Sequence changes in a minibinder designed against endoribonuclease YbeY

The target was YbeY from Planctomycetota, an endoribonuclease of a family involved in ribosomal RNA maturation. The site spanned a β-sheet and its neighbouring helices and loops, mixing hydrophobic and charged side chains. All structures and binding outcomes below were computed, and none was measured.

Target sequence: MNIEIANRQKALRWRSDVIRRTLEAALEAEGRDADLSVALVGNEEMAALNERFLGRSGPTDVLAFPYGDEGGLVSGEIVVNAELALRQAEGRGHSATDELLLYLVHGALHLLGYDDRAPAGRRRMRERERQVLSGLGRKVESRRPRGGEGSAGRG

Starting binder (66 residues): MSKERLRRLLEEFVETGDLSKHPAPSADYFIPEDFTEEDRELVARAVRLFEEQLARGEKFPVYASR

The two are predicted to dock like this:
């Protein structure tokens, strides 16, 4: 398993061993090997990527770019917004680091073929995210829907 | 990702024009120290083709948060 990490942000302290172990756990849970590139960015850089690749304005929390699947080797890039992780963790029952790791697992699950466009698929992804992170001793809340559906949360 | 794999992904995209097989822009963040001028020209061609396809309304295969 190969995981390369590029840090391009200063909002959140991070540890490479924690990121590597989290992504390893996600891939191991699916019985897969991988060659992953991870970029830690802030709001400004994420907004530029979101606009360039999706034509959407503003930042988002994670983008995952599939490079394909060569002989069972999952290959791709995961870009995560550490600045947003810091802000979104406020008022949640987990740390900003836990929030960032949730973004990373979410991106990895997409590269593994998970899909969250439909409610059933979204539930499966959220369940898997919790399983992976709880196996690492981390208790996380589910990710909030994009697009500011209010603070009331959907259950 | 290795330089050889990145080059192969870029070559495949430039050759086929198929966005479903594109390399992501990892060269923006993970530029190998030994990328040659030929490698940089390949990146430039890939970026140009990508931009042309986006201008035509082609969808880029990327997973975004929900």
């Amino acid at each position: 398993m190969n995981i390369e990490i590029a840090n391009r942000q200063k909002a959140l302290r991070w540890r490479s061993d924690v990121i590597r172990r989290t992504l390893e756990a996600a891939l191991e849970a699916e019985g897969r090997d991988a060659d992953l590139s991870v970029a830690l960015v802030g709001n400004e850089e994420m907004a530029a990527l979101n606009e360039r690749f999706l034509g959407r304005s503003g930042p988002t929390d994670v983008l995952a770019f599939p490079y394909g699947d060569e002989g069972g080797l999952v290959s791709g890039e995961i870009v995560v917004n550490a600045e947003l992780a810091l802000r979104q963790a406020e008022g949640r029952g987990h740390s900003a680091t836990d929030e960032l790791l949730l973004y990373l697992v979410h991106g990895a699950l997409h590269l593994l073929g998970y899909d969250d466009r439909a409610p059933a698929g979204r539930r499966r992804m959220r369940e898997r995210e919790r399983q992976v992170l709880s196996g690492l001793g981390r208790k996380v809340e589910s990710r909030r829907p994009r697009g500011g559906e209010g603070s009331a949360g959907r259950g | 990702m290795s330089k050889e794999r990145l080059r192969r992904l870029l070559e495949e995209f430039v050759e086929t024009g198929d966005l479903s097989k594109h390399p992501a822009p990892s060269a923006d963040y993970f530029i190998p120290e030994d990328f040659t001028e030929e490698d940089r020209e390949l990146v430039a061609r890939a970026v140009r083709l990508f931009e042309e396809q986006l201008a035509r309304g082609e969808k880029f295969p990327v997973y975004a948060s929900r």

Each round changed the parent, meaning the best design up to that point, and was compared with it. Residues belong to the binder unless assigned to the target.

Round 1 introduced p.Pro25Leu in helix 2 of the starting design, which could not be placed reliably on the target. The variant showed better predicted binding and became the parent. Leu25 rested against target Leu49, Phe65, Glu77 and Val79, and its backbone hydrogen-bonded to target Glu77. Leucine probably supplied both a hydrophobic anchor and the backbone NH that proline lacks.

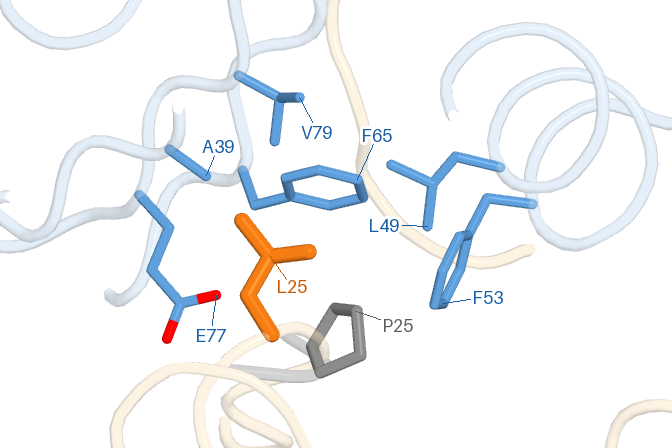
The p.Pro25Leu change near target Leu49, Phe65, Glu77 and Val79, with the old side chain in gray, the new one in orange and target residues in blue. These views use one predicted model apiece and draw its polar contacts as dashes; some don't hold up in repeat predictions, and the text doesn't count them.

Round 2 tested p.Leu9Arg/p.Glu51Leu. Leu9, in helix 1, lay against target Tyr67, and Glu51, in helix 3, formed a salt bridge with target Arg52. The model expected binding to hold, and the parent was kept. Arg9 still touched target Tyr67, bonded to its backbone and paired with target Glu70, while Leu51 made no lasting contact. One salt bridge may have offset the other.

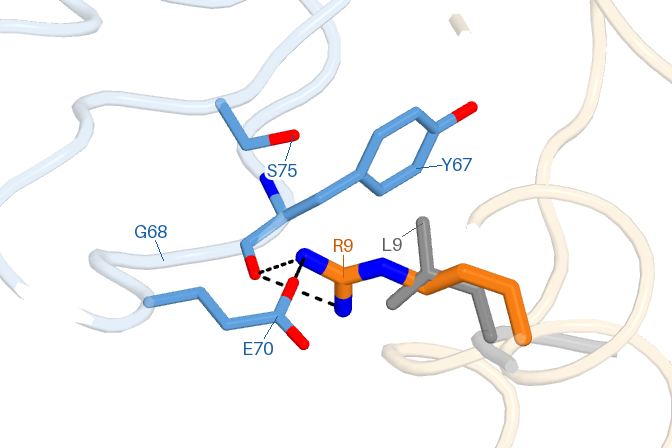
The p.Leu9Arg change beside target Tyr67 and Glu70.

Round 3 combined p.Leu25His/p.Leu54Trp/p.Arg66Glu. Leu25 occupied its hydrophobic patch, Leu54 in helix 3 grazed target Arg52, and the terminal Arg66 had no regular partner. The variant was predicted to bind more weakly than the parent and was dropped. No reliable pose emerged. A polar histidine at the anchor was a plausible cause, although the changes were not separated.

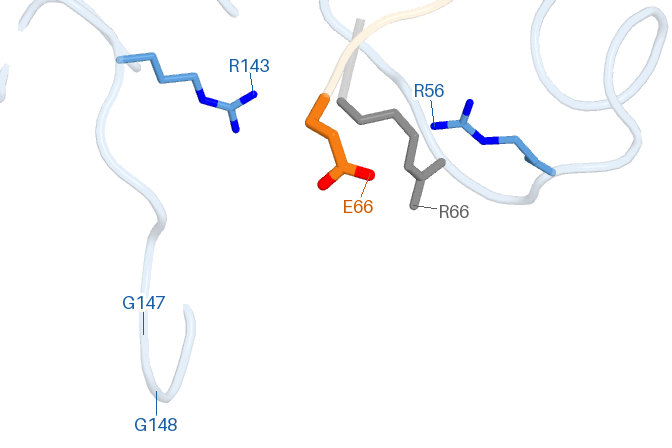
The p.Arg66Glu change with target Arg56 and Arg143.

Round 4 made two loop changes, p.Phe30Leu/p.Phe60Met. Phe30 covered target Glu4, Ala6, Ser37, Val38 and Ala39, and Phe60 met target Phe53 and Phe65. The pair appeared to boost predicted binding and was carried forward. Leu30 kept target Glu4, Ala6 and Ser37, and Met60 kept both phenylalanines. Met1 gained a backbone pairing with target Leu36, and Ser2 bonded to target Asp35. Replacing rigid rings may have let the binder settle against the sheet, though neither change could be credited alone.

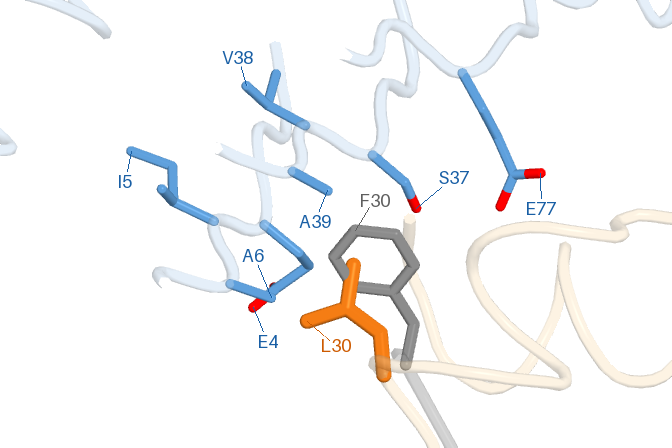
The p.Phe30Leu change beside target Glu4, Ala6 and Ser37.

Round 5 examined p.Phe50Tyr/p.Tyr63Leu. Phe50, in helix 3, touched target Phe53. Tyr63, in the C-terminal loop, paired its backbone with target Ala64 and leaned on target Pro66 and His110. The modelled complex appeared less stable than the parent's, and the variant was discarded. Tyr50 only brushed target Phe53, while Leu63 preserved the old contacts and added packing on target Ala64. A hydroxyl at position 50 may have suited its nonpolar surroundings poorly.

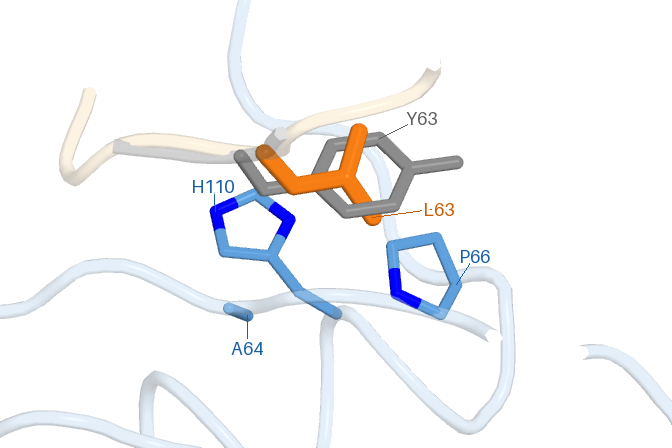
The p.Tyr63Leu change with target Ala64, Pro66 and His110.

Round 6 brought p.Arg5Tyr/p.Phe50Asp. Arg5, in helix 1, lay against target Asp35, formed a salt bridge with target Glu70 and hydrogen-bonded to target Ser75; Phe50 touched target Phe53. There was reason to expect much weaker binding, so the parent stayed. The variant could not be placed with confidence. Removing a positive charge from an acidic patch, or putting a carboxylate beside an aromatic ring, could each have contributed.

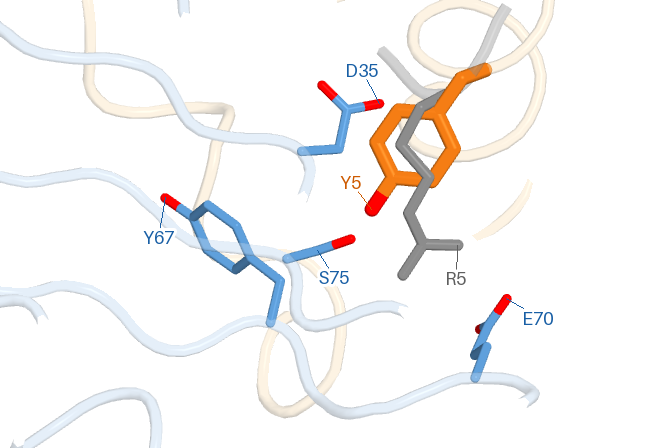
The p.Arg5Tyr change near target Asp35, Glu70 and Ser75, with the variant overlaid on the earlier design's pose.

Round 7 tested the loop changes p.Ser2Lys/p.Pro23Leu. Ser2 bonded to target Asp35 through both backbone and side chain, and Pro23 rested on target Tyr67. The variant showed poorer predicted binding and was set aside. Leu23 retained its contact, but Lys2 merely skimmed target Glu4, and His22 lost a backbone hydrogen bond to target Tyr67. A long lysine apparently could not reproduce serine's short-range bonds, despite its complementary charge.

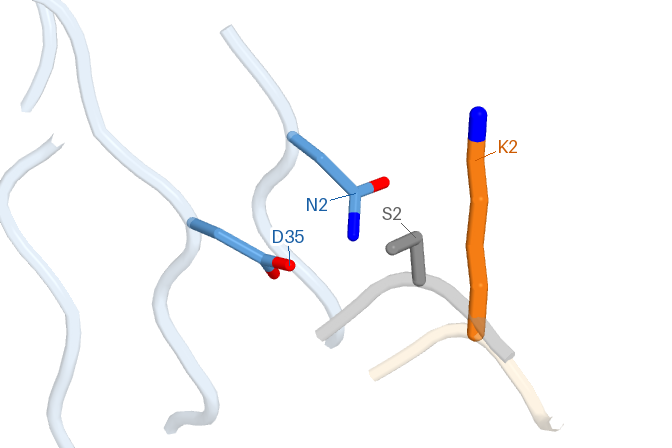
The p.Ser2Lys change with target Asn2 and Asp35.

Round 8 introduced p.Ala24Arg in helix 2. Ala24 touched target Phe53, and its backbone bonded to target Tyr67 and Glu77. The model expected binding to fall, and the change was not retained. Arg24 added target Phe65 and a salt bridge with target Glu77, but both backbone bonds disappeared, as did the pairing of Met1 with target Leu36. The larger side chain probably disturbed the close fit of the helix.

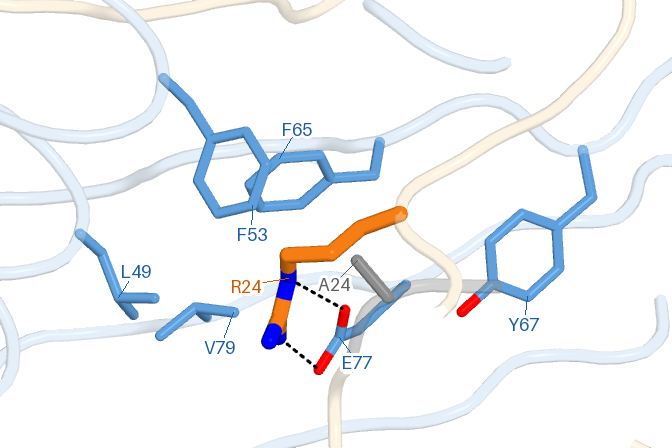
The p.Ala24Arg change among target Phe53, Phe65, Tyr67 and Glu77.

Round 9 combined p.Met1Ile/p.Leu54Phe. Met1 lay across target Asp35, Tyr67 and Glu77, with backbone bonds to target Leu36 and Ser37, while Leu54 grazed target Arg52. Weaker binding than the parent's was predicted, and neither change was kept. Ile1 held the backbone bonds and target Asp35 but no longer reached target Tyr67 or Glu77; Phe54 stayed marginal. The shorter, branched isoleucine may have lacked the necessary reach.

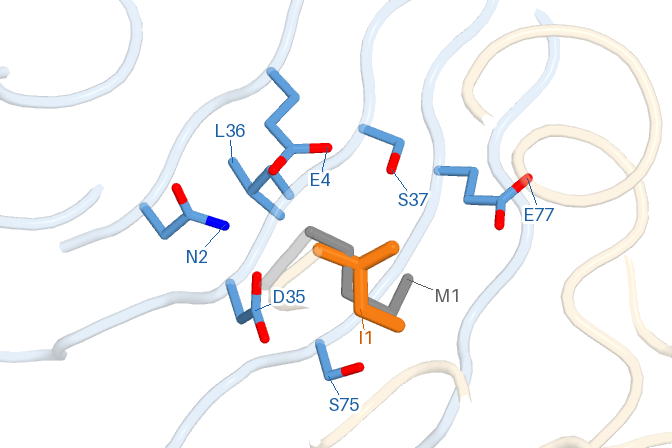
The p.Met1Ile change near target Asp35, Leu36, Ser37 and Glu77.

Round 10 examined p.Leu25Phe/p.Tyr29Phe, both in helix 2. Leu25 now contacted target Ser37, Ala39, Glu77 and Val79, and Tyr29 lay on target Arg8 and Ala39 while hydrogen-bonding to target Glu45. The pair appeared to compromise predicted binding and was dropped. Both new rings touched target Arg8 and Leu49, the bond to target Glu45 was gone, and Ser26 lost its bond to target Ser37. Either the missing hydroxyl or the bulkier anchor could have been responsible.

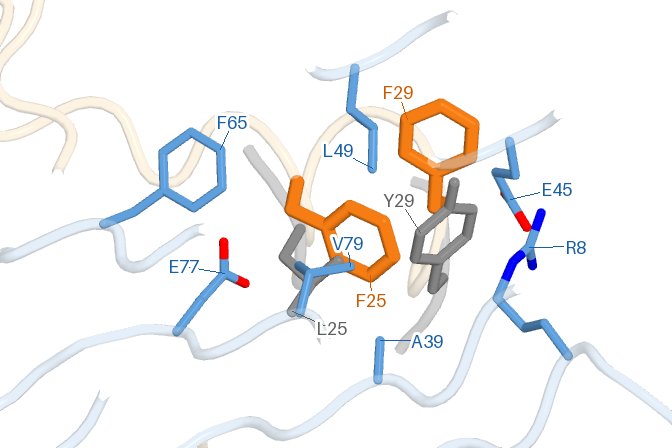
The p.Leu25Phe/p.Tyr29Phe changes with target Arg8, Ala39, Glu45, Leu49 and Val79.

Round 11 tested p.Pro23Val/p.Leu25Phe/p.Tyr29Arg. Pro23 rested on target Tyr67, Leu25 on the sheet, and Tyr29 between target Arg8, Ala39 and Glu45. The modelled complex appeared far less stable, and the parent was retained. With no trustworthy pose, contacts could not explain the result, although Arg29 might have been repelled by target Arg8.

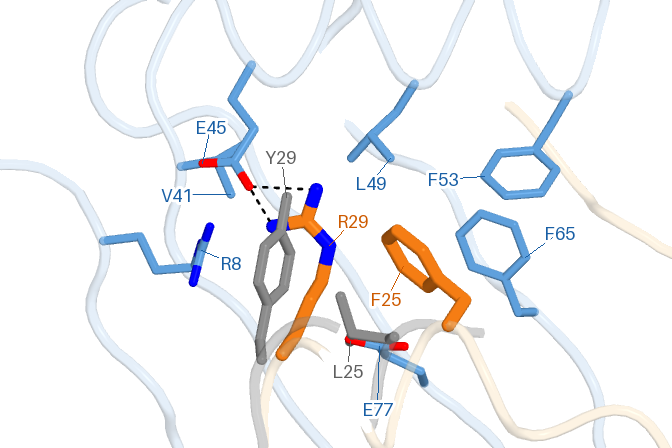
The p.Tyr29Arg and p.Leu25Phe changes near target Arg8, Glu45, Leu49 and Phe65.

Round 12 made p.Arg8Lys/p.Tyr63Lys. Arg8, in helix 1, had no consistent target contact, while Tyr63 engaged target Ala64, Pro66 and His110. There was reason to expect stronger binding, and the variant became the parent. Lys8 lightly touched target Glu70, Lys63 kept the contacts of the tyrosine, and Val62 gained target Phe53. Position 63 evidently needed no ring, but these modest shifts did not clearly explain the gain.

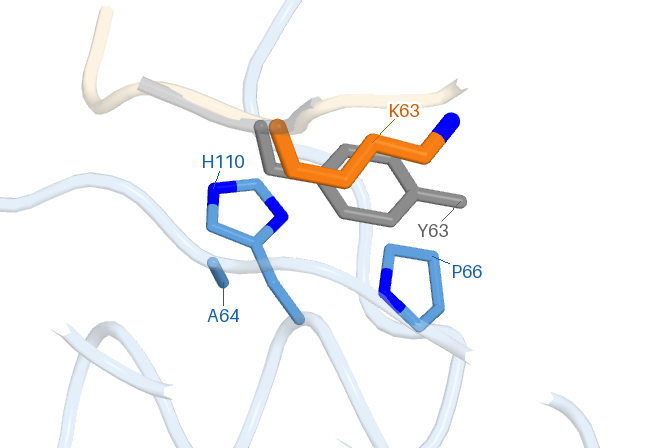
The p.Tyr63Lys change with target Ala64, Pro66 and His110.

Round 13 introduced p.Leu25Ala. Leu25 contacted target Ala39, Glu77 and Val79, with a backbone bond to target Glu77. The variant showed much poorer predicted binding and was discarded. Ala25 kept that bond but lost target Ala39 and Val79. This single change suggested that the backbone NH was insufficient without a side chain large enough to fill the hydrophobic patch.

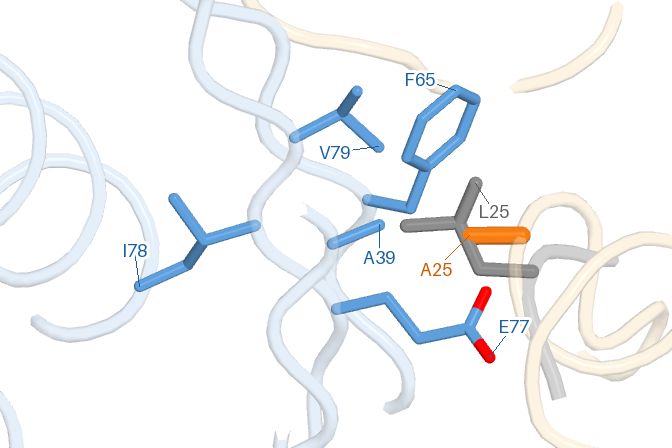
The p.Leu25Ala change near target Ala39, Glu77 and Val79.

Round 14 combined p.Lys3Ser/p.Asp28Leu/p.Gln53Met, in helices 1, 2 and 3 respectively. None of the old residues contacted the target consistently. The model expected binding to rise, and all three changes were carried forward. Leu28 met target Phe53, and Met60 gained a backbone pairing with that residue, while Ser3 and Met53 remained uninvolved. Exchanging a carboxylate for a hydrophobic group near the ring may have helped, but was not tested alone.

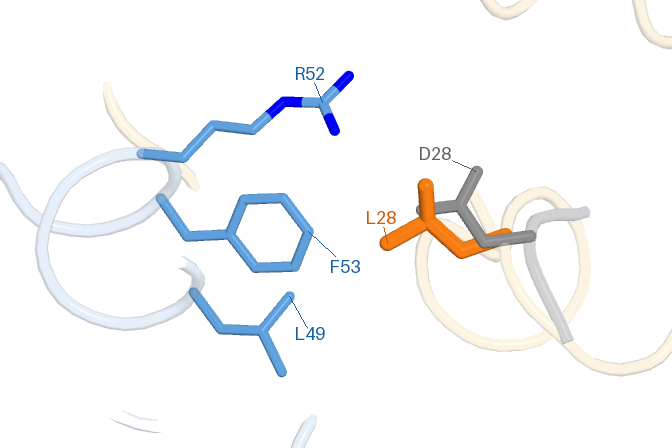
The p.Asp28Leu change with target Leu49, Arg52 and Phe53.

Round 15 examined p.Arg5Thr/p.Leu25Phe/p.Met60Phe. Arg5 engaged target Asp35, Glu70 and Ser75, Leu25 lay on the sheet, and Met60 contacted target Phe53 and Phe65. The variant was predicted to bind far more weakly than the parent and was dropped. Thr5 reached only target Asp35, Phe25 lacked the backbone bond to target Glu77, and Phe60 lost target Phe65 and the backbone pairing with target Phe53. The cost was plausibly shared among these losses.

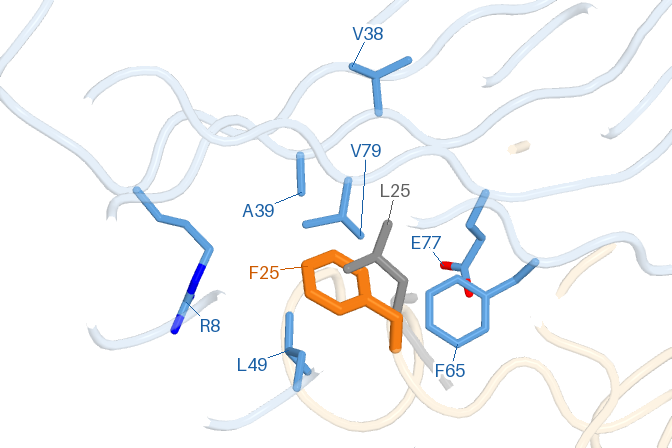
The p.Leu25Phe change among target Ala39, Leu49, Glu77 and Val79.

Round 16 tested p.Ala24Met/p.Tyr29Lys. Ala24 touched target Phe53 and bonded through its backbone to target Glu77, and Tyr29 engaged target Arg8, Ala39 and Glu45. The pair appeared to compromise predicted binding severely and was not kept. Met24 preserved the alanine's contacts and added target Phe65 and Tyr67, whereas Lys29 found no steady partner. Losing the tyrosine seemed the likelier cause, though bulk at position 24 could also have mattered.

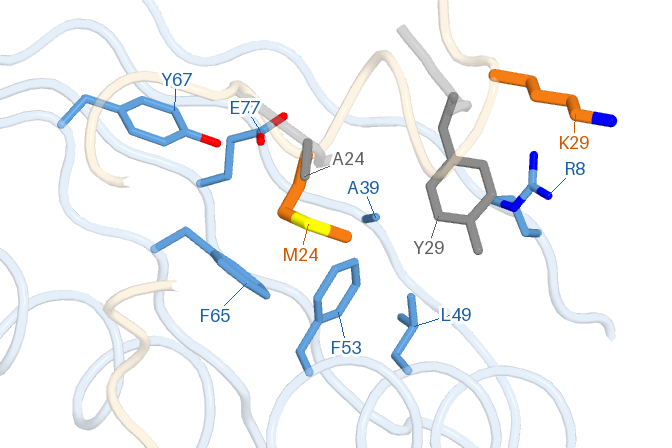
The p.Ala24Met/p.Tyr29Lys changes near target Arg8, Ala39, Phe53, Phe65 and Glu77.

Round 17 brought p.Glu11Arg/p.Phe50Ala. Glu11, in helix 1, had no regular target contact, and Phe50 touched target Phe53. The modelled complex appeared more stable than the parent's, and both changes were adopted. Neither new residue contacted the target steadily. Ala24 and Leu25 gained target Phe65, and Leu25 moved from target Ser37, Val38 and Ala39 toward target Ile78. The effect was probably indirect: a small nonpolar residue at position 50 may have let helix 2 reseat without the polarity of tyrosine or aspartate, or the charge reversal at position 11 may have helped.

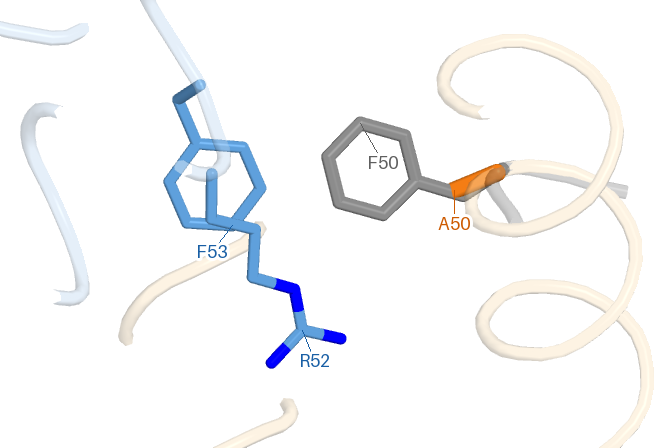
The p.Phe50Ala change with target Arg52 and Phe53.

The round 17 variant was the best design overall, with a confidently modelled interface and far better predicted binding than the start. It carried p.Lys3Ser/p.Arg8Lys/p.Glu11Arg/p.Pro25Leu/p.Asp28Leu/p.Phe30Leu/p.Phe50Ala/p.Gln53Met/p.Phe60Met/p.Tyr63Lys.

Final binder: MSSERLRKLLREFVETGDLSKHPALSALYLIPEDFTEEDRELVARAVRLAEEMLARGEKMPVKASR

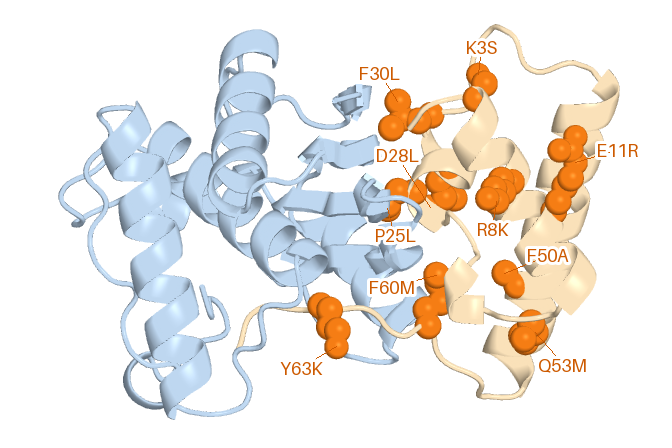
The final complex, with the target in pale blue, the binder in pale orange and side chains that differ from the start as orange spheres.

The predictions favored an interface centered on helix 2. The clearest evidence supported leucine at position 25, near target Phe65, Ile78 and Val79, and a small alanine at 24, both offering backbone bonds to target Glu77. Support elsewhere came from combined changes and was less certain. It favored Tyr29 for packing and bonding to target Glu45, Met1 and Ser2 along target Asp35 to Ser37, and the basic Arg5 and Lys8 near target Glu70. Aliphatic side chains were preferred at position 30, on the sheet, and at 60, against target Phe53 and Phe65, while lysine served at 63, where the backbone paired with target Ala64.

The predictions argued against proline or alanine at position 25 and arginine at 24. Variants with rings at 25, methionine at 24, polar groups at 50, or replacements for Met1, Ser2, Arg5 or Tyr29 also fared worse, always alongside other changes. Overall, they favored well-fitted hydrophobic side chains that preserved backbone hydrogen bonds over added bulk.